Heavy- and light-chain mutants of an antibody Fv against a Dabb family protein from Stappia

The target is a Dabb family protein from Stappia.

Target sequence: MYTHIVLLQLSGLDADFHSKTEALISELKEELPFVRSYAFVRNEARRSSGYDWAILSSFDTAADHERYQASRMHRRIQDFMERYIDGLIVCDAATAPAP

Starting antibody, heavy and light variable domains: VH: QVQLVQSGAEVKKPGSSVKVSCKASGGSFLNYMVGWVRQAPGQGLEWVGSVWAVYRETNYARKFQGRVTITADKSSNIAYMELTSLRFEDTAVYYCARLNVNWTAGGAPIIRPEETVWGQGTTVTVSS VL: QSALTQPPSASGSPGQSVTISCTGTYNDVGNLKSLSWYQQHAGKVPKLMIFEVSKRPSGVPDRFSGSKSGNTASLTVSGLQAEDEADYYCSSIDAKTRLLVFGGGTKLTVL

Predicted starting complex, target first:
Amino acid sequence: MYTHIVLLQLSGLDADFHSKTEALISELKEELPFVRSYAFVRNEARRSSGYDWAILSSFDTAADHERYQASRMHRRIQDFMERYIDGLIVCDAATAPAP
Amino acid sequence: QVQLVQSGAEVKKPGSSVKVSCKASGGSFLNYMVGWVRQAPGQGLEWVGSVWAVYRETNYARKFQGRVTITADKSSNIAYMELTSLRFEDTAVYYCARLNVNWTAGGAPIIRPEETVWGQGTTVTVSS
Amino acid sequence: QSALTQPPSASGSPGQSVTISCTGTYNDVGNLKSLSWYQQHAGKVPKLMIFEVSKRPSGVPDRFSGSKSGNTASLTVSGLQAEDEADYYCSSIDAKTRLLVFGGGTKLTVL
């Protein structure tokens, strides 16, 4: 399994931001069925350093993560988020516990 | 469709500074590496450096360290390269490029053709 | 010295194949998923011809191909045409420093 985490500093969120984000994630799951999981969540940690939001995603392989990065849906999410992003930090890691 | 339009040609004296602009239309620089490449007359392509606005990261080739500043302004969609203490050998065409970089396993970067675009180039001439 | 070494020139007749090499200083080429090839006609902006060692962007003819073996990447131009006369540059991005480097360039002449 390959895990892709994006910690986000966001500002200027408008009233329809969350509904639009949910709609984009729903569309992502329909267009890219190879994506194992994809969620936009609030970072509940007090030690967030202003990174109060996260994208939590997973893929069966690193190659599927590369397919996602090359997809139209990835660009659409980037374009949508762009006006709100003050910064981001990325964690990409291979492995999950074997059953 | 994204286009990059660079500022006009400049003639500068040795010891002065130049600031070349690169404006994106139909897109932005935020999620891309914005690179600057120069080419002296009759010479090859030479990397100057880059900015990654979303990571708040700049990287300058060793040759230019201390003389170059590369920035990208989110609100205006303009990237800049400023080169100081100009020398005769800084005479070149300077290109900006918006590079779509994807990451592979192990963090290896790959430039992809989609959304990668080059400016038309800006001629900077350093003469006395 | 450049970390990527190219021959300064190459030539071939129309219809022939020409291969341009790009050699890294150490094992960088053997691990270079980021290796790209650019074509530049005189007075024009560079054009990405090959990315990720061997992949072609949409619109690039399949007579352009890329490969690697050991520390050497290769661009092969088959079915050589007059319009292929240009300068060709390999490049890569260092994963740690995020610095891009170009090879010195190869002037391809069609005889």
């Amino acid at each position: 399994m390959y895990t892709h985490i994006v910690l986000l500093q966001l500002s200027g969120l408008d009233a329809d931001f969350h509904s639009k984000t949910e709609a984009l994630i729903s569309e992502l799951k329909e267009e890219l069925p190879f994506v194992r999981s994809y969620a936009f969540v609030r970072n509940e940690a007090r030690r967030s350093s202003g990174y109060d939001w996260a994208i939590l995603s997973s893929f069966d392989t690193a190659a599927d993560h590369e397919r996602y990065q090359a997809s139209r849906m990835h660009r659409r999410i980037q374009d949508f988020m762009e006006r709100y992003i003050d910064g981001l930090i990325v964690c990409d890691a291979a492995t999950a516990p074997a059953p | 469709q994204v286009q990059l339009v660079q500022s006009g040609a400049e003639v500068k004296k040795p010891g002065s500074s130049v600031k070349v602009s690169c404006k994106a239309s139909g897109g932005s620089f935020l999620n891309y590496m914005v690179g600057w490449v120069r080419q002296a007359p009759g010479q090859g392509l030479e990397w100057v450096g880059s900015v990654w606005a979303v990571y708040r990261e700049t990287n300058y080739a060793r040759k230019f360290q201390g003389r170059v500043t590369i920035t990208a302004d989110k609100s205006s969609n303009i990237a800049y390269m400023e080169l100081t203490s100009l020398r005769f050998e800084d005479t070149a065409v300077y290109y900006c490029a918006r590079l779509n970089v994807n990451w592979t396993a192990g963090g290896a970067p790959i430039i992809r053709p989609e959304e990668t675009v080059w400016g038309q180039g800006t001629t900077v001439t350093v003469s006395s | 010295q450049s970390a990527l070494t190219q021959p300064p020139s190459a030539s071939g007749s129309p219809g022939q194949s020409v291969t341009i090499s790009c050699t890294g200083t150490y094992n960088d080429v053997g691990n270079l998923k980021s290796l790209s090839w650019y074509q530049q006609h005189a007075g024009k902006v560079p054009k990405l011809m090959i990315f990720e060692v061997s992949k072609r962007p949409s619109g690039v003819p399949d007579r352009f191909s890329g490969s690697k073996s050991g520390n050497t990447a290769s661009l092969t131009v088959s079915g050589l045409q007059a319009e292929d006369e240009a300068d060709y540059y390999c490049s890569s991005i260092d994963a740690k420093t995020r610095l891009l480097v170009f090879g010195g360039g190869t002037k391809l002449t069609v005889l």

All structures and binding outcomes below are computed, not measured, and any of them may be mistaken. Residues are numbered sequentially along each chain.

1. The first mutant carries the heavy-chain replacement N102L in CDR-H3. It is computed to be strongly favorable relative to the starting antibody and becomes the running best, the design on which the next mutant is built. Asn102 rests against target Gln69, on a helix; Leu102 rests against both Gln69 and the neighboring helix residue Glu66. A likely reason is that a nonpolar side chain suits contact with the carbon-rich parts of these two residues better than a polar amide. A close approach of like charges, light-chain Glu52 and target Glu66, also disappears from the model.

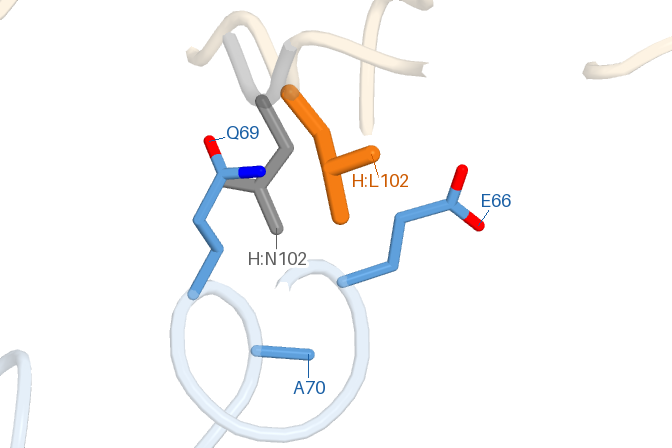
Heavy-chain N102L near target Glu66, Gln69 and Ala70, with the old side chain in gray, the new one in orange and the target residues in blue. Each close-up shows one of several predicted models, with close polar atoms joined by dashes; the text goes by what most predictions agree on, which may be fewer bonds.

2. The next mutant has the heavy-chain replacement S28T in CDR-H1. It is predicted to be tolerated, with no real change, so the running best stays as it is. Ser28 hydrogen-bonds to target Glu82, at the end of a helix, and Thr28 keeps that bond while adding packing against the same residue. The retained hydroxyl probably explains the tolerance. Elsewhere, heavy-chain Tyr32 gains a hydrogen bond and packing with target Arg75, while heavy-chain Glu115 loses its packing there.

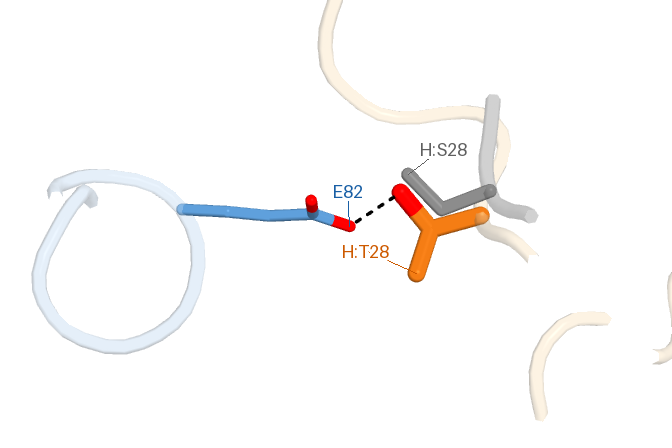
Heavy-chain S28T near target Glu82.

3. Two heavy-chain replacements come together here, L30K in CDR-H1 and L102V in CDR-H3. The pair is predicted to be severely damaging and is not carried forward. In the running best, Leu30 packs against target Glu82 and Ile85, and Leu102 against Glu66 and Gln69. The modelling does not settle on a reliable placement for the mutant, so its new contacts are unknown. Lys30 would put a charge where a nonpolar side chain meets Ile85, which may contribute, but the two effects cannot be separated.

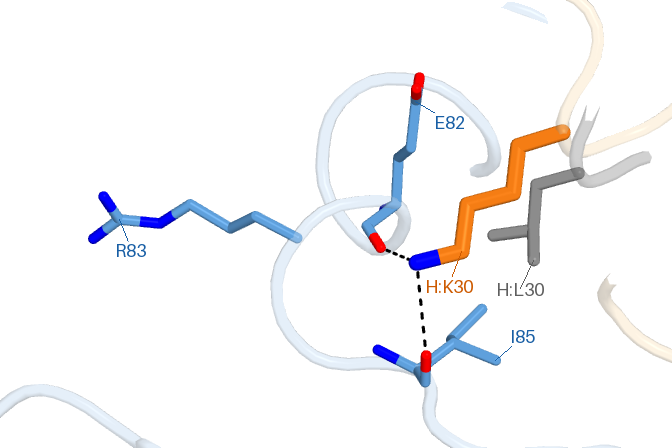
Heavy-chain L30K near target Glu82, Arg83 and Ile85.

4. Heavy-chain L30P returns to the same CDR-H1 position alone. It is expected to bind about as well as the running best, which is kept. Pro30 still packs against target Glu82 but loses Leu30's contact with Ile85, in a loop. In compensation, perhaps, heavy-chain Asn31 gains a hydrogen bond to the backbone of target Gln78, and heavy-chain Val54 now packs against Ile85.

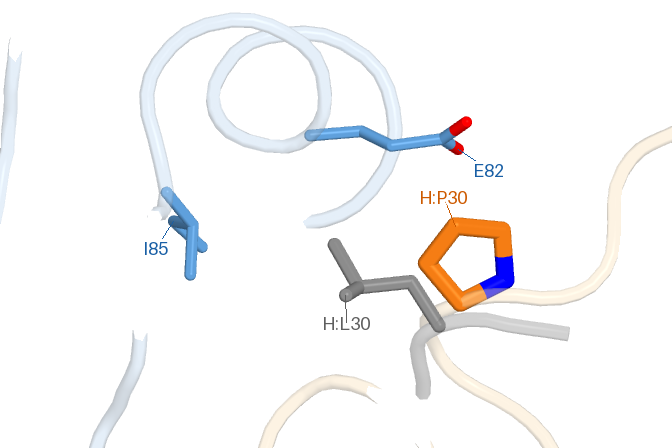
Heavy-chain L30P near target Glu82 and Ile85.

5. In CDR-H2, the heavy-chain replacement Y55F removes a single hydroxyl group. The mutant is expected to be a far weaker binder, and the running best stands. Tyr55 packs against target Leu88, on a strand, but no dependable pose emerges for Phe55. The two side chains share an aromatic ring, so the hydroxyl appears to matter; the recorded contacts show no hydrogen bond that would say how.

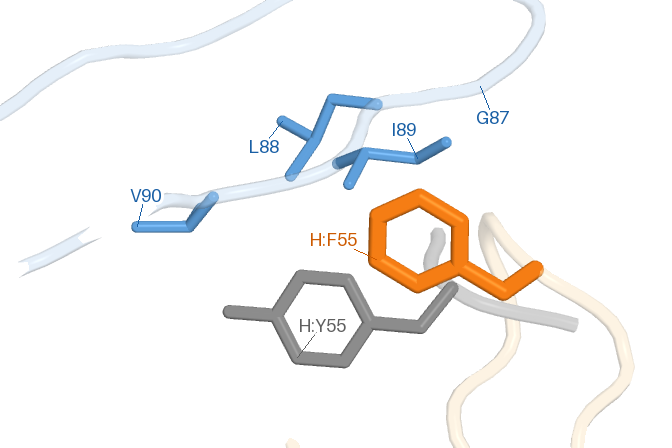
Heavy-chain Y55F, laid onto the earlier design's pose, near target Gly87, Leu88, Ile89 and Val90.

6. Heavy-chain L30F places an aromatic ring at position 30 of CDR-H1. The modelled interface improves, and this mutant becomes the running best. Phe30 packs against the same target residues as Leu30, Glu82 and Ile85, and its larger nonpolar surface may fill that site better. Heavy-chain Tyr32 also gains a hydrogen bond and packing with target Arg75, and heavy-chain Lys74, a framework residue, packs on Glu82. A backbone-to-backbone hydrogen bond between heavy-chain Val54 and target Leu88 is lost.

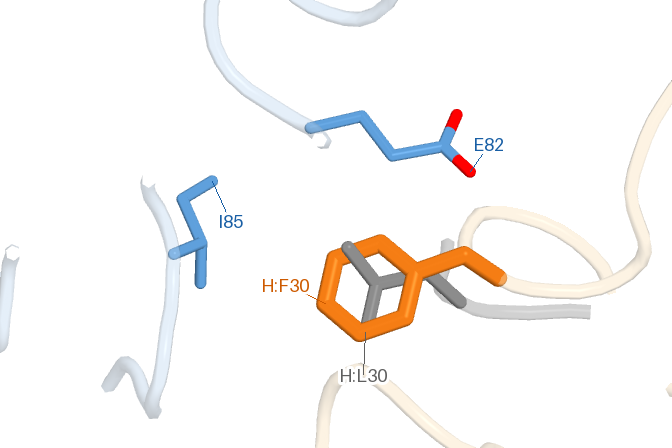
Heavy-chain L30F near target Glu82 and Ile85.

7. This mutant combines two heavy-chain replacements, R56G in CDR-H2 and L102D in CDR-H3. Together they are computed to be highly unfavorable, and the running best is retained. The side chain of Arg56 hydrogen-bonds to target Gln9 and to the backbone of Asp86, both on strands; glycine has no side chain to do so. Asp102 would bring a negative charge toward target Glu66, where Leu102 packs. Either change could plausibly hurt, but neither is isolated, and the mutant has no trustworthy pose.

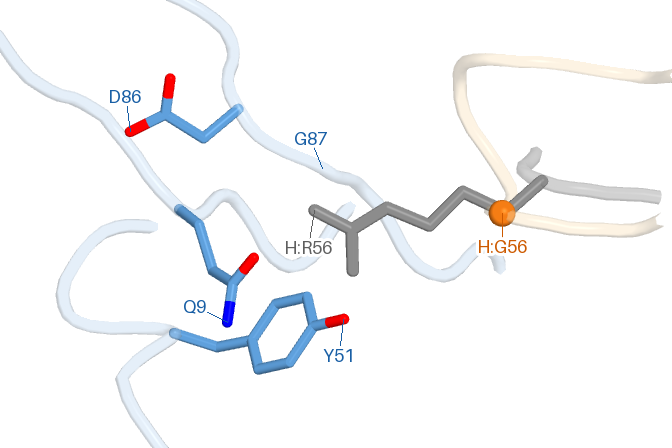
Heavy-chain R56G near target Gln9, Tyr51, Asp86 and Gly87.

8. The light-chain replacement L100V, in CDR-L3, trims one nonpolar side chain to a slightly smaller one. It is predicted to be tolerated, leaving the ranking essentially level and the running best in place. Neither Leu100 nor Val100 has a steady contact with the target, which fits the absence of any clear effect.

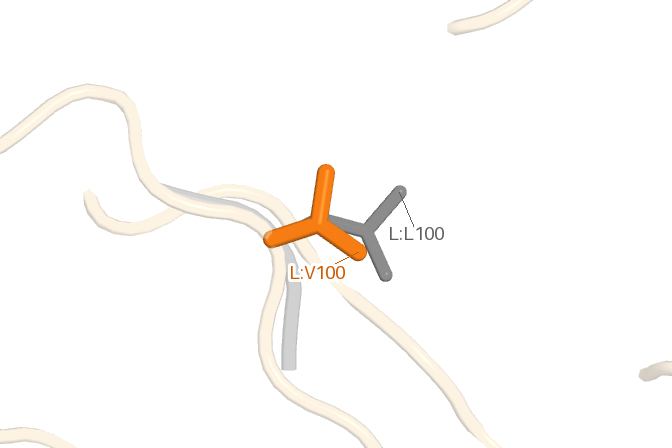
Light-chain L100V, with no target residue close enough to be drawn.

9. Two CDR-H3 replacements in the heavy chain, L102Y and T104V, are made together. The modelled interface deteriorates, and the running best does not change. Tyr102 still packs against target Gln69 but no longer against Glu66, whereas Val104 keeps the contact that Thr104 makes with Glu66. Tyrosine is bulkier and more polar than leucine and may fit this site less well, though the share of T104V in the loss is unknown.

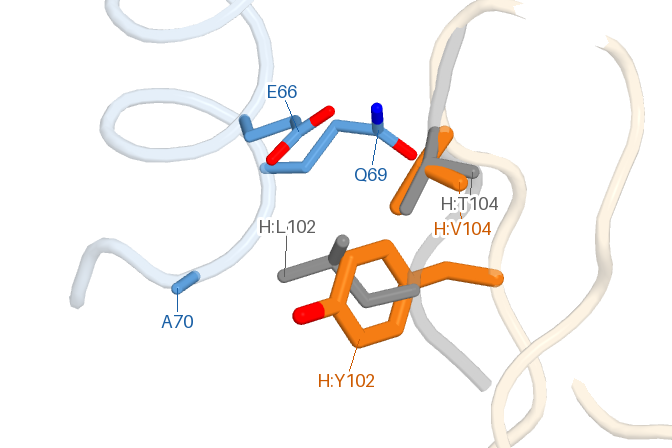
Heavy-chain L102Y and T104V near target Glu66, Gln69 and Ala70.

10. Heavy-chain E115T, near the end of CDR-H3, swaps a charged side chain for a small neutral one. The mutant is expected to be a weaker binder and is set aside. Glu115 packs against target Arg75 and forms a salt bridge with it; Thr115 makes only marginal contact with that arginine. Loss of the opposite charge is the probable reason.

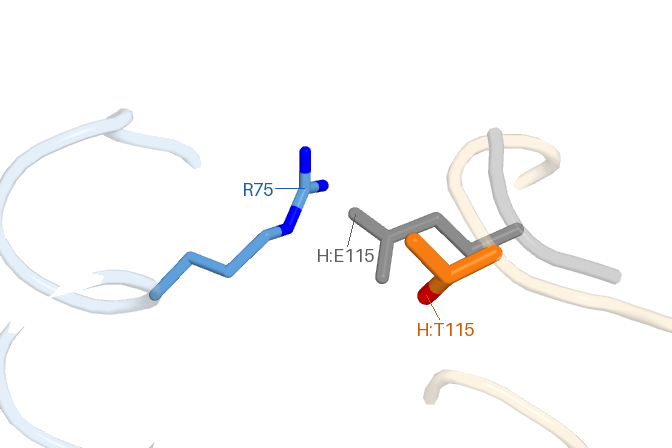
Heavy-chain E115T near target Arg75.

11. One position earlier in CDR-H3 sits the heavy-chain replacement E114P. It is predicted to be very damaging, and the running best is unchanged. Neither Glu114 nor Pro114 has a steady contact with the target, but the neighborhood shifts: heavy-chain Leu102 loses its packing on target Glu66, and heavy-chain Glu115 loses its salt bridge with Arg75. Proline restricts the backbone, so it may disturb the shape of the loop that presents these residues.

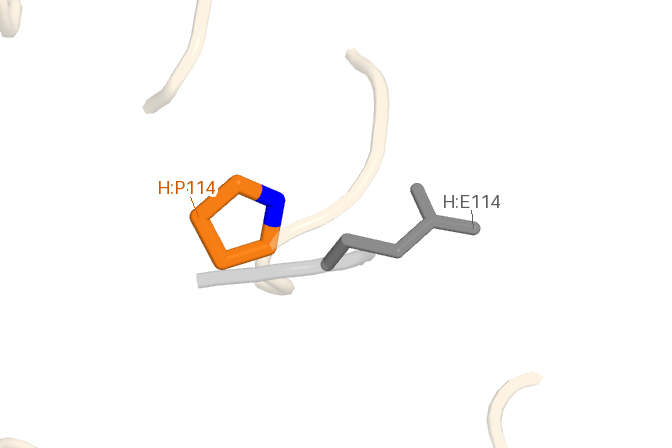
Heavy-chain E114P, with no target residue close enough to be drawn.

12. Heavy-chain N31W puts a large aromatic side chain into CDR-H1. The effect is predicted to be neutral, and the running best remains. Asn31 packs only against target Gln78, on a helix. Trp31 keeps that packing, extends it to Ile85 and Leu88, and adds a side-chain hydrogen bond to the backbone of Gln78. These extra contacts bring no computed gain, and the contacts do not reveal what offsets them.

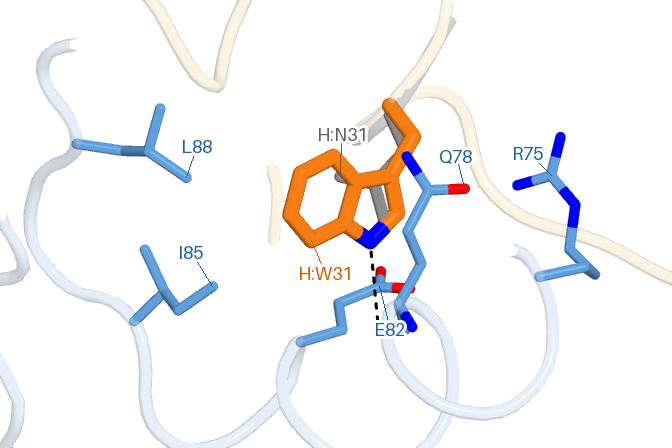
Heavy-chain N31W near target Arg75, Gln78, Glu82, Ile85 and Leu88.

13. Heavy-chain W103V replaces a large aromatic residue in CDR-H3. It is computed to be strongly unfavorable and is not adopted. The recorded contact is the same before and after: the backbone of residue 103 hydrogen-bonds to target Gln69. The contacts therefore do not explain the loss, although the bulk of tryptophan may help to support the loop.

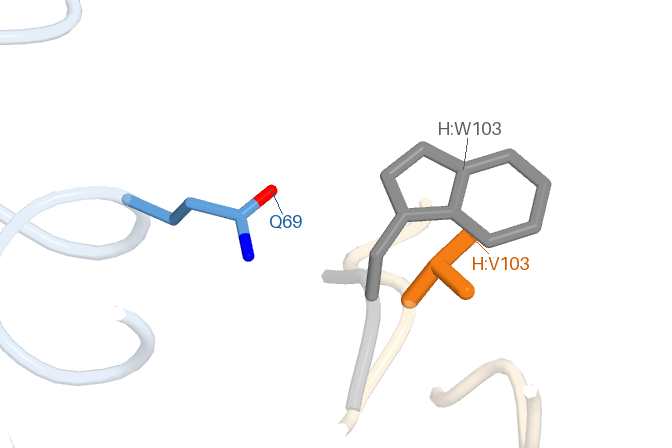
Heavy-chain W103V near target Gln69.

14. Here heavy-chain N31F in CDR-H1 is paired with heavy-chain N100Y in CDR-H3. The pair is expected to perform about the same as the running best, which is kept. Phe31 packs against target Gln78, Glu82 and Ile85, where Asn31 reaches only Gln78. Tyr100 hydrogen-bonds to His74 and to the backbone of Gln69 and packs on Arg75, a residue Asn100 hardly meets. Against these gains, heavy-chain Tyr32 loses its packing on Arg75, Arg56 its bond to Gln9, and Leu102 its contact with Glu66. The exchange may explain the level result.

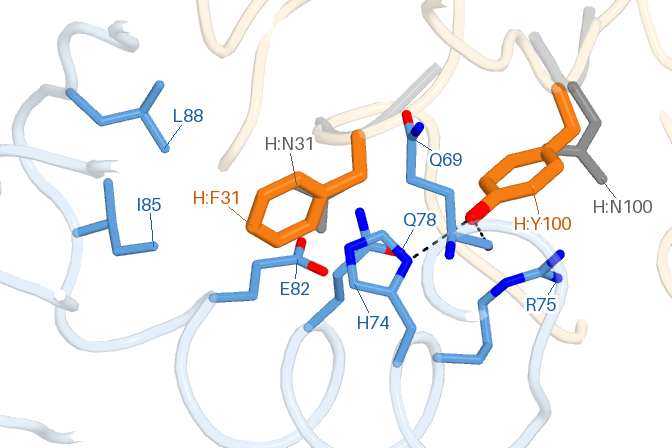
Heavy-chain N31F and N100Y near target Gln69, His74, Arg75, Gln78, Glu82, Ile85 and Leu88.

15. Heavy-chain F30Y adds a hydroxyl group to the CDR-H1 ring at position 30. This mutant is expected to be a much weaker binder, so Phe30 stays in the running best. Tyr30 packs against the same target residues as Phe30, Glu82 and Ile85, so the contacts give no explanation. The added polarity may be unwelcome there, but that remains a guess.

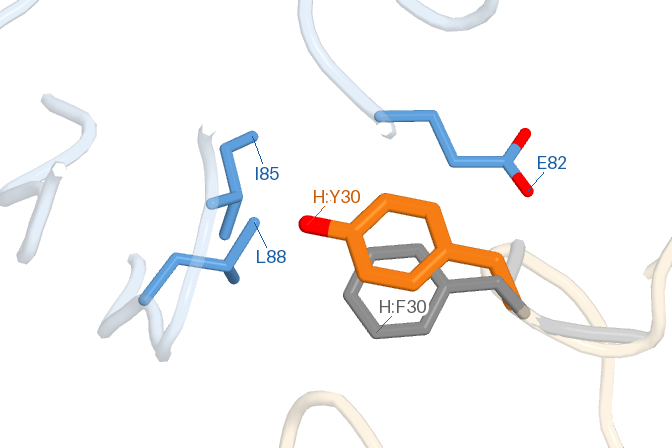
Heavy-chain F30Y near target Glu82, Ile85 and Leu88.

16. The last mutant joins heavy-chain N31F in CDR-H1 to light-chain S34N in CDR-L1. The combination is predicted to be advantageous and becomes the running best. Phe31 again extends the packing from target Gln78 to Glu82 and Ile85, and this added nonpolar contact is a reasonable source of the gain. Neither Ser34 nor Asn34 has a steady contact with the target. Still, N31F is never tried alone, so the credit cannot be assigned with certainty.

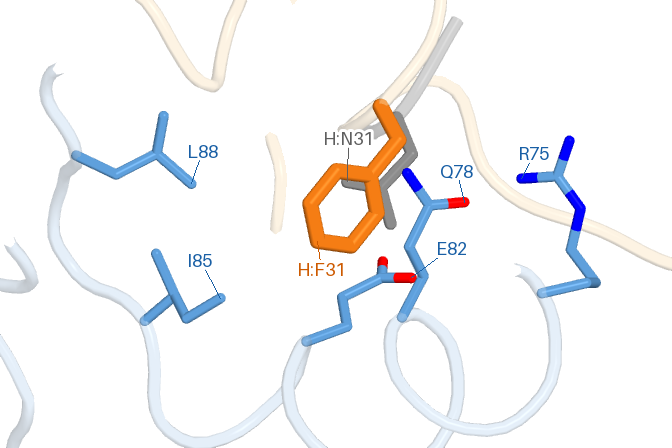
Heavy-chain N31F near target Arg75, Gln78, Glu82, Ile85 and Leu88.

The overall best design is this last mutant, with heavy-chain Phe30, Phe31 and Leu102 and light-chain Asn34. It is computed to be far more favorable than the starting antibody, with a confidently modelled interface.

Final antibody, heavy and light variable domains: VH: QVQLVQSGAEVKKPGSSVKVSCKASGGSFFFYMVGWVRQAPGQGLEWVGSVWAVYRETNYARKFQGRVTITADKSSNIAYMELTSLRFEDTAVYYCARLNVLWTAGGAPIIRPEETVWGQGTTVTVSS VL: QSALTQPPSASGSPGQSVTISCTGTYNDVGNLKNLSWYQQHAGKVPKLMIFEVSKRPSGVPDRFSGSKSGNTASLTVSGLQAEDEADYYCSSIDAKTRLLVFGGGTKLTVL

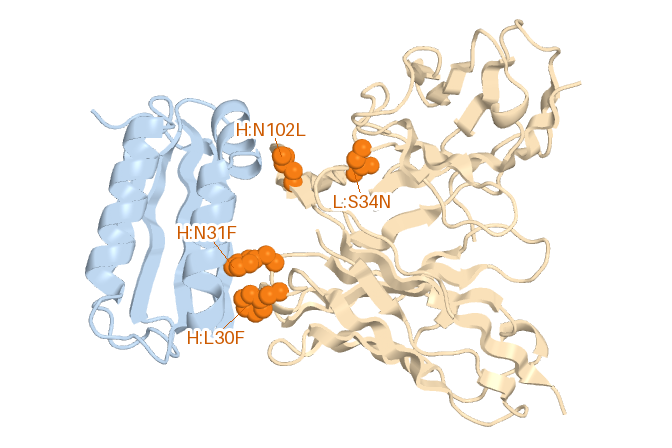
The whole final complex, with the target in pale blue, the binder in pale orange and the side chains that differ from the start as orange spheres.

What this target wants from a binder, as the predictions have it, is a heavy-chain surface that mixes nonpolar packing with a few well-placed polar and charged groups. At heavy-chain position 30, facing target Glu82 and Ile85, they favor phenylalanine over leucine; proline matches leucine, while tyrosine is strongly disfavored. At position 31, aromatic side chains widen the contact around Gln78 and Ile85, but the benefit is uncertain: tryptophan alone is neutral, and phenylalanine gains in one pairing and not in another. Position 102 favors leucine over asparagine beside Glu66 and Gln69. Valine, aspartate and tyrosine appear there only in losing pairs, so their own effects are unsettled.

Polar and charged roles matter too. Position 115 favors a negative charge opposite Arg75, and position 28 accepts either serine or threonine, both able to hydrogen-bond to Glu82. Arg56 bonds to Gln9 and the Asp86 backbone and is prudent to keep, though its loss is tested only alongside another change. Tyr55 and Trp103 are best left alone, even though the contacts do not show why. Proline at position 114 is to be avoided, a reminder that a residue without target contact can still matter. The light chain has no steady contact listed in the final interface, and L100V there is neutral.